User: What surface does this minibinder cover on the YHS domain-containing protein from Mesorhizobium?

Target sequence: MTSMNRRDALAVLIGLSGALSFAFDTAAHSEEDRLAIKGYDPVAYFTEAKPMIGDPQYQYELDGALYRFASTLHLDLFKADPDRYLPQYQNWCTAALSRGYRLVADPNNWVIHEGRLYVFGGPAGPGKFAADPAVMVSNADANYPRLPDLPKWPPQ

Starting binder: MEDLEKLSIEELKKATDGFYDAWEDKFAEYVKTGNKETEKEYRALYQAYEAGKKLYEERMEERRKQ

Predicted starting complex, target first:
Amino acid sequence: MTSMNRRDALAVLIGLSGALSFAFDTAAHSEEDRLAIKGYDPVAYFTEAKPMIGDPQYQYELDGALYRFASTLHLDLFKADPDRYLPQYQNWCTAALSRGYRLVADPNNWVIHEGRLYVFGGPAGPGKFAADPAVMVSNADANYPRLPDLPKWPPQ
Amino acid sequence: MEDLEKLSIEELKKATDGFYDAWEDKFAEYVKTGNKETEKEYRALYQAYEAGKKLYEERMEERRKQ
């Protein structure tokens, strides 16, 4: 039970029902919906100190999100220690989250702080973060568990 | 948005980023306070941001082809 991730459990249940072909037929379109940080390479921020767009041929799925990498080296680094490179609030703007709403980040706006990656929806985000990182992180951490209940911009 | 069309690409980026920052502050105010009188303003700011972003991307594409 604890050794089986959500995807493995779902596949077992679907295999028992015989609806597996339908689920696989929609997988290609759902890859785009599951694409983490707009396909930017999460390792590149640490190794290259810049945003880099990942290549579809170098990708890896983790916890329902699809990550892309600029090289096999970055792919292998991520697989060996994903928690080191993962953005702290996934695809969400850190500043918006700290203010109690959801906004998909632009991966070109980023900060590494105390060895952790943070992303922002606009170019002012890194500067606002730098003004008081502890407060923004504390507020974002407090709001992150309630993410599904937060207002989203833009509205559906 | 006619004023945006007269800006240099660098000025256009700065203006576009400014609209986003102003929108972000105004929307966060709405989320915190529920003051619906801000709605027309944050929507207008976001529309200005979208217009500037679209024009900036078009100019960057033209620059790459030259």

Advisor: It covers a patch made largely of loops. Target Tyr101, Leu103 and Trp153 offer hydrophobic surface, Gly121 through Ala124 expose backbone and small side chains, and Arg99 and Lys128 supply positive charge. The binder's first helix makes most of the contacts, and its second reaches Trp153. Residues numbered above 66 always belong to the target.

All structures and outcomes here are a model's predictions, not laboratory measurements. Each variant is compared with the parent, the best design up to that point.

User: What does D21Q/F27I/A28D do?

Advisor: Binder Asp21 touches target Ala124 and pairs with Lys128, Phe27 lies against Tyr101 and Trp153, and Ala28 meets Arg99. The variant underperforms badly in silico, with no reliable binding mode. Losing a salt bridge and an aromatic ring together may explain it.

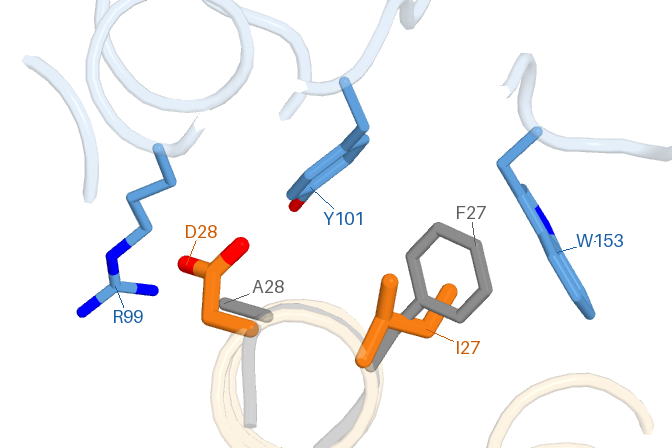
A28D and F27I are overlaid on the parent's pose near Arg99, Tyr101 and Trp153, with old side chains gray, new ones orange and target residues blue. The close-ups each come from a single predicted structure, whose polar contacts are dashed; the description keeps to bonds found in a majority of the models.

User: And E24D/R43M/Y46F?

Advisor: Binder Glu24 pairs with target Lys128, Arg43 grazes Trp153 and Pro155, and Tyr46 rests on Trp153. The replacements are predicted to be tolerated, with no clear gain, so the parent stays. Asp24 pairs with Arg99 and Lys128 and hydrogen-bonds to Tyr101, while Met43 and Phe46 contact Trp153. Asp21 loses Ala124, so gains and losses may cancel.

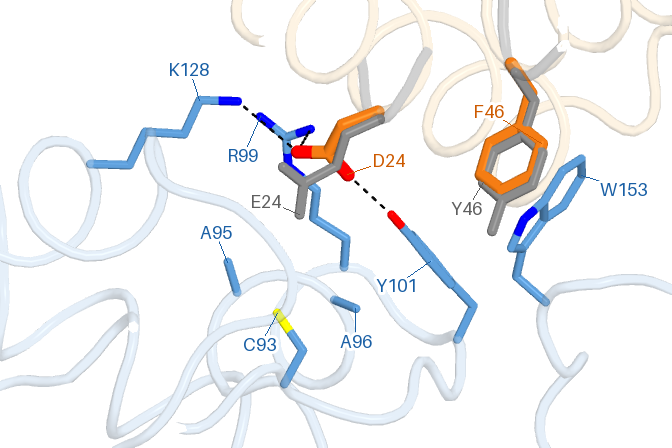
E24D and Y46F are shown with target Arg99, Tyr101, Lys128 and Trp153.

User: How about D21Y/D25F/Y42N?

Advisor: Both binder aspartates pair with target Lys128, Asp25 also with Arg99, and Tyr42 sits against Trp153. The calculation strongly disfavors this variant and finds no convincing pose. Aromatic rings probably substitute poorly for acids facing positive charges.

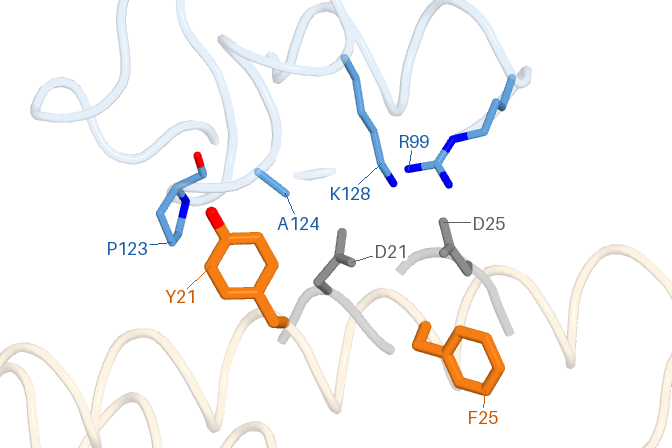
D21Y and D25F appear near target Arg99, Ala124 and Lys128.

User: What happens with D21H/A28D/Y46M?

Advisor: The original residues contact target Ala124 and Lys128, Arg99, and Trp153, respectively. This set is computed to be highly unfavorable, and its placement is uncertain. Histidine lacks Asp21's negative charge, which may matter, though it is one replacement of three.

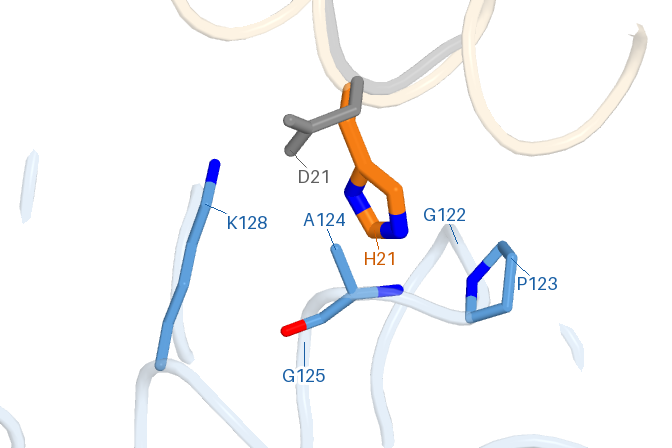
D21H is overlaid on the parent's pose near target Ala124 and Lys128.

User: And D21T/W23I/V31F?

Advisor: Besides Asp21's link to target Lys128, this affects Trp23, against Leu103 and Trp153, and Val31, against Tyr101. Binding is predicted to be much weaker, with no dependable pose. Every variant altering Asp21 so far fares poorly, hinting that it matters.

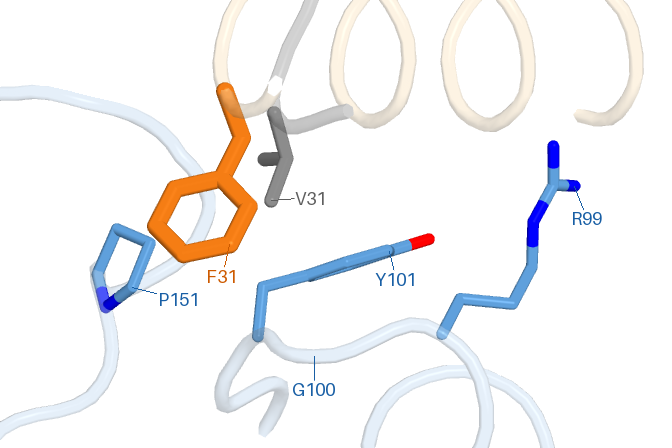
V31F is drawn with target Arg99, Tyr101 and Pro151.

User: What about A28Q/Y42R/R43I?

Advisor: Binder Ala28 touches target Arg99, Tyr42 leans on Trp153, and Arg43 only brushes Trp153 and Pro155. The variant is predicted to be severely damaging, leaving the binding mode unresolved. Trading Tyr42's ring for a flexible, charged chain may weaken the packing.

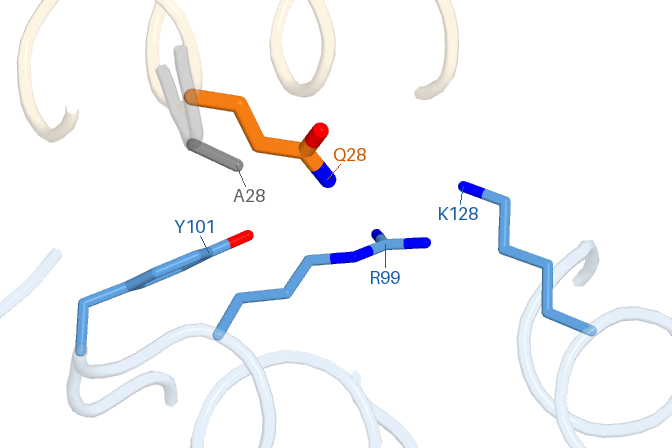
A28Q is shown beside target Arg99, Tyr101 and Lys128.

User: How does F27Y/T38V fare?

Advisor: Binder Phe27 contacts target Tyr101 and Trp153, while Thr38 has no consistent partner. The variant outperforms the parent by a wide margin in silico, and both replacements carry forward. Tyr27 keeps the same neighbors and Val38 stays off the target, so the contacts don't explain the gain. A polar tip on the ring or a steadier second helix might contribute.

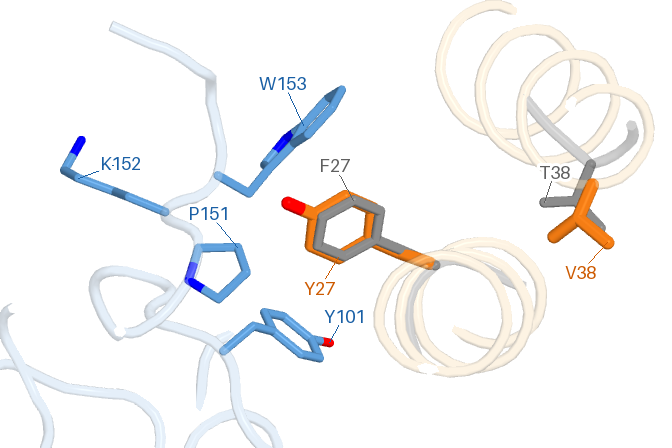
F27Y and T38V are shown with target Tyr101 and Trp153.

User: And Y27L/V31A?

Advisor: Binder Tyr27 meets target Tyr101 and Trp153, and Val31 meets Tyr101 and Pro151. The pair is heavily disfavored by the calculation, and no trustworthy pose emerges. Shrinking both probably leaves Tyr101 poorly covered.

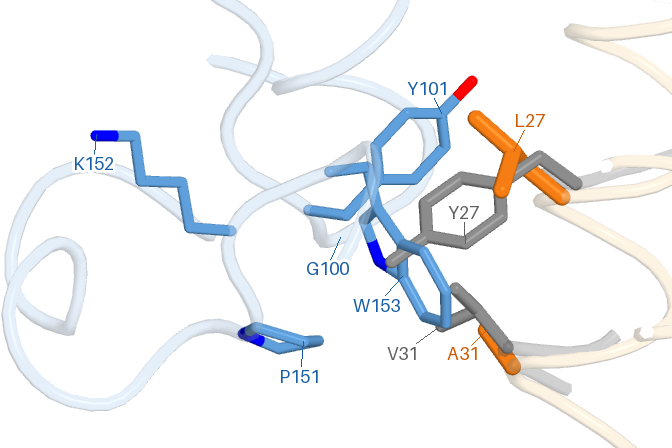
Y27L and V31A appear beside target Tyr101, Pro151 and Trp153.

User: What does W23L/A28D/Y46L do?

Advisor: Binder Trp23 and Tyr46 both touch target Trp153, Trp23 also reaches Leu103, and Ala28 adjoins Arg99. The variant is predicted to bind more tightly and becomes the parent.

The binder shifts. Both leucines contact target Pro154, Leu46 also meets Gln156, and Asp28 pairs with Arg99. Binder Lys13 gains a salt bridge to Asp106 and Tyr20 reaches Leu103, although Asp17 comes near the like-charged Asp106. The Asp21–Lys128 and Asp25–Arg99 pairs disappear, as does Tyr20's hydrogen bond to Gly121.

Smaller side chains may let the helices settle against the target's proline-rich tail. A28D also appears in two poor variants, so any benefit from it seems to depend on context.

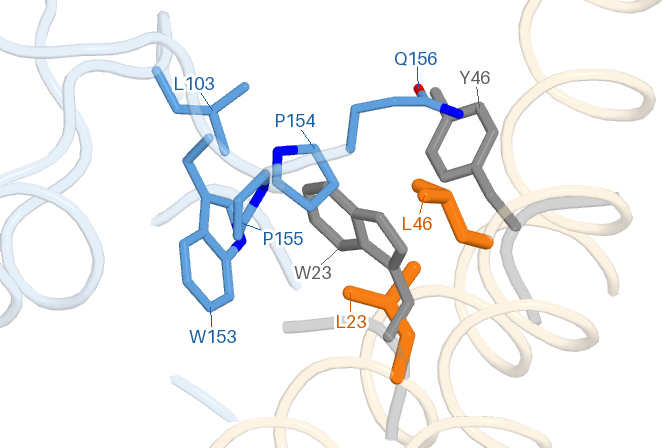
W23L and Y46L are drawn with target Leu103 and Trp153 through Gln156.

User: How about D28V/L46S/E50Q?

Advisor: Binder Asp28 pairs with target Arg99, Leu46 covers Pro154 and Gln156, and Glu50 skims Gln156. The result is computed to be very unfavorable, without a settled pose. Valine cannot form the salt bridge, and serine likely offers the proline too little nonpolar surface.

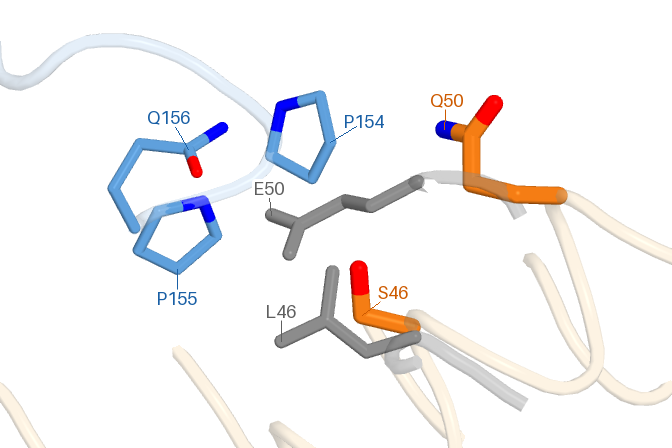
L46S and E50Q are shown near target Pro154, Pro155 and Gln156.

User: And K13H/Y20Q/R43E?

Advisor: Binder Lys13 pairs with target Asp106, and Arg43 hydrogen-bonds to Gln156's backbone. Tyr20 lies against Leu103, Gly121, Gly122 and Trp153, hydrogen-bonding to the last. The variant falls far short, underperforming in silico with no reliable placement. Glutamine probably cannot replace a flat ring lying over glycines, though all three sites are disturbed.

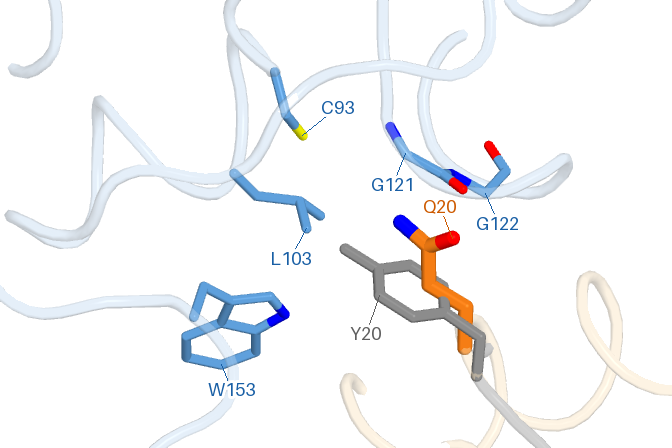
Y20Q is overlaid on the parent's pose near target Leu103, Gly121, Gly122 and Trp153.

User: What about L23V/E24D?

Advisor: Binder Leu23 touches target Pro154, while Glu24 rests on Arg99 and Trp153 and pairs with Arg99 and Lys128. The variant is predicted to bind more weakly. Val23 keeps Pro154 and Asp24 keeps both salt bridges, but position 24 loses its packing and Tyr27 slips off Tyr101. Glutamate's extra carbon may matter in this pose, although E24D is tolerated in a variant of the starting design.

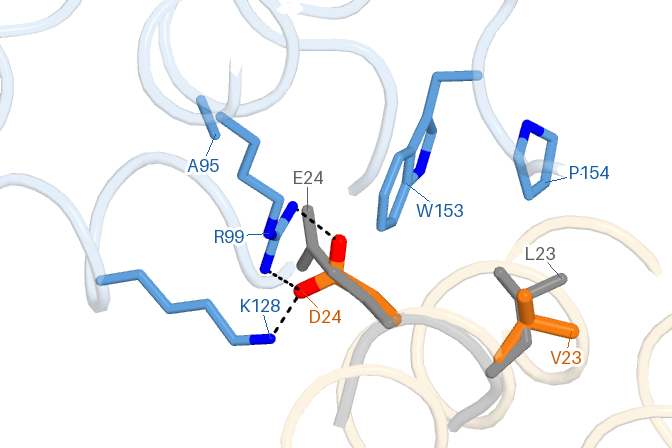
E24D and L23V appear with target Arg99, Lys128, Trp153 and Pro154.

User: And K13I/D28E?

Advisor: Binder Lys13 and Asp28 form salt bridges to target Asp106 and Arg99, respectively. The calculation disfavors the pair sharply and cannot place the binder with confidence. Isoleucine removes one charge, and glutamate may position the other poorly.

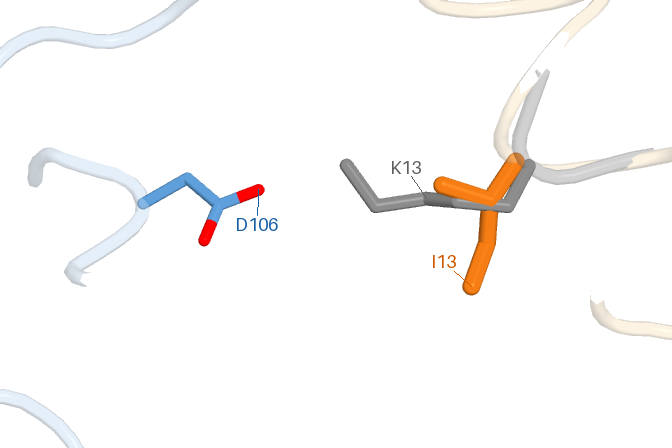
K13I is overlaid on the parent's pose beside target Asp106.

User: How does E24D/R43E fare?

Advisor: Binder Glu24 engages target Arg99, Lys128 and Trp153, and Arg43 binds Gln156's backbone. The replacements are predicted to be very damaging. Asp24 again keeps its salt bridges but loses its packing, and Tyr27 again leaves Tyr101. Glu43 makes no lasting contact, which may explain why the drop exceeds that of L23V/E24D.

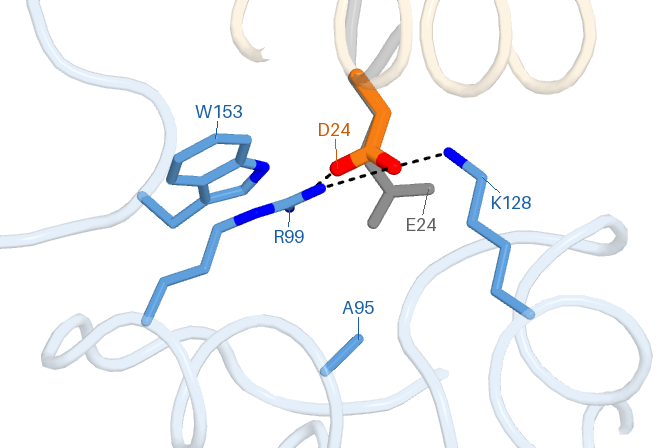
E24D is drawn with target Arg99, Lys128 and Trp153.

User: What happens with D17Q/D28S?

Advisor: Binder Asp17 touches target Pro123 and sits near the like-charged Asp106, while Asp28 pairs with Arg99. Much weaker binding is predicted, with no credible pose. Any relief of repulsion at Asp106 may be outweighed by losing the Arg99 salt bridge.

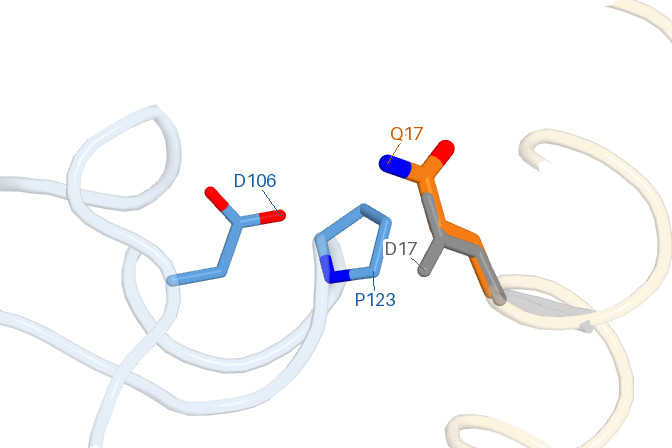
D17Q is overlaid on the parent's pose near target Asp106 and Pro123.

User: And Y20F/D21E/D28A?

Advisor: Binder Tyr20 hydrogen-bonds to target Trp153, Asp21 touches Ala124 and hydrogen-bonds to its backbone, and Asp28 pairs with Arg99. This variant greatly underperforms in silico, and its pose is undetermined. Alanine serves at position 28 in earlier parents, so the cost may reflect the shifted pose, the missing hydroxyl or the longer acid at 21.

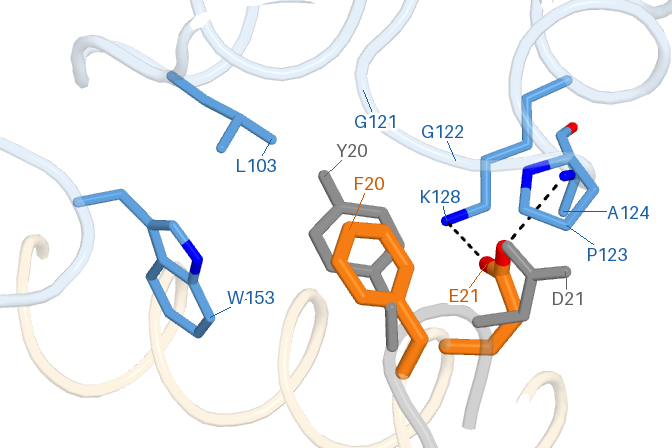
Y20F and D21E are shown with target Leu103, Ala124, Lys128 and Trp153.

User: What about L23M/D28H/Y42F?

Advisor: Binder Leu23 contacts target Pro154, Asp28 pairs with Arg99, and Tyr42 lies on Pro155 and hydrogen-bonds to its backbone. The combination is computed to be strongly unfavorable, yielding no clear binding mode. Removing an acid and a hydroxyl plausibly costs two polar anchors.

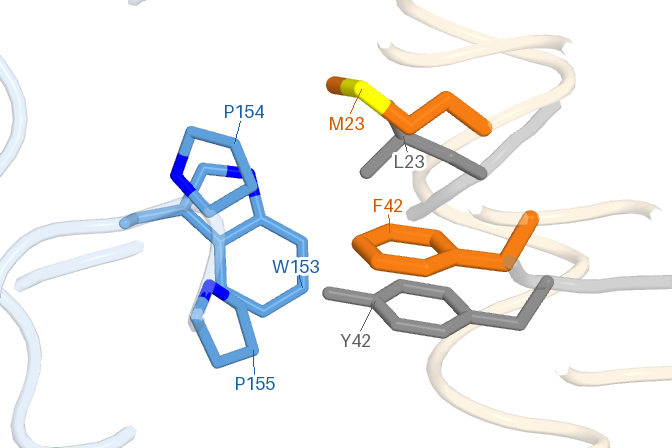
Y42F and L23M appear beside target Trp153, Pro154 and Pro155.

User: And Y27L/L46A?

Advisor: Binder Tyr27 contacts target Arg99, Tyr101, Trp153 and Pro155 and hydrogen-bonds to Tyr101, while Leu46 covers Pro154 and Gln156. The calculation strongly disfavors the variant. Leu27 retains only Arg99 and Pro155, Ala46 hardly reaches Pro154, and Tyr20 loses Leu103 and its hydrogen bond to Trp153. New contacts, including Asp28 with Lys128, apparently cannot make up for the lost packing.

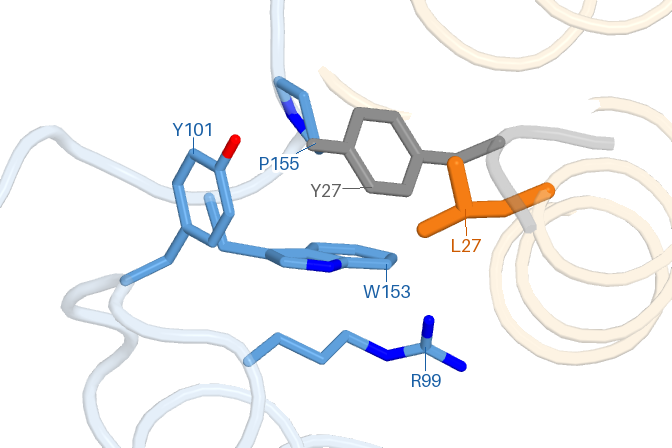
Y27L is drawn with target Arg99, Tyr101, Trp153 and Pro155.

User: Which design comes out best overall?

Advisor: The one carrying W23L/F27Y/A28D/T38V/Y46L. It far outperforms the starting design in silico, and its interface is confidently predicted.

Its sequence: MEDLEKLSIEELKKATDGFYDALEDKYDEYVKTGNKEVEKEYRALLQAYEAGKKLYEERMEERRKQ

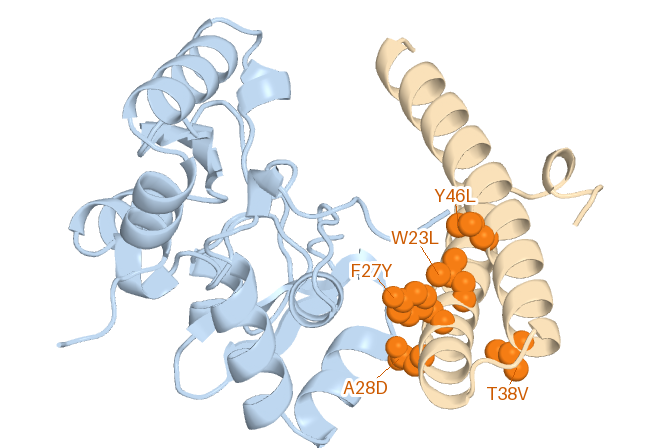
The whole complex shows the target in pale blue, the binder in pale orange and side chains that differ from the start as orange spheres.

User: What does this target want from a binder?

Advisor: The predictions favor tyrosines at binder positions 20 and 27, which flank target Trp153 and combine broad packing with hydrogen bonds. Along the target's tail, they favor leucines at 23 and 46 against Pro154, with Tyr42 and Arg43 bonding to the backbone. Target Arg99 and Lys128 are best met by acids: Glu24, which also packs, Asp25 and Asp28. Binder Asp21 holds Ala124, and Lys13 complements Asp106.

The predictions argue against replacing Asp21 or Asp28, shortening Glu24 in this pose, reversing the charge at 43, giving up the rings at 20, 27 and 42, or shrinking Leu46. Every variant combines several replacements, so these preferences are inferred from patterns and none is isolated.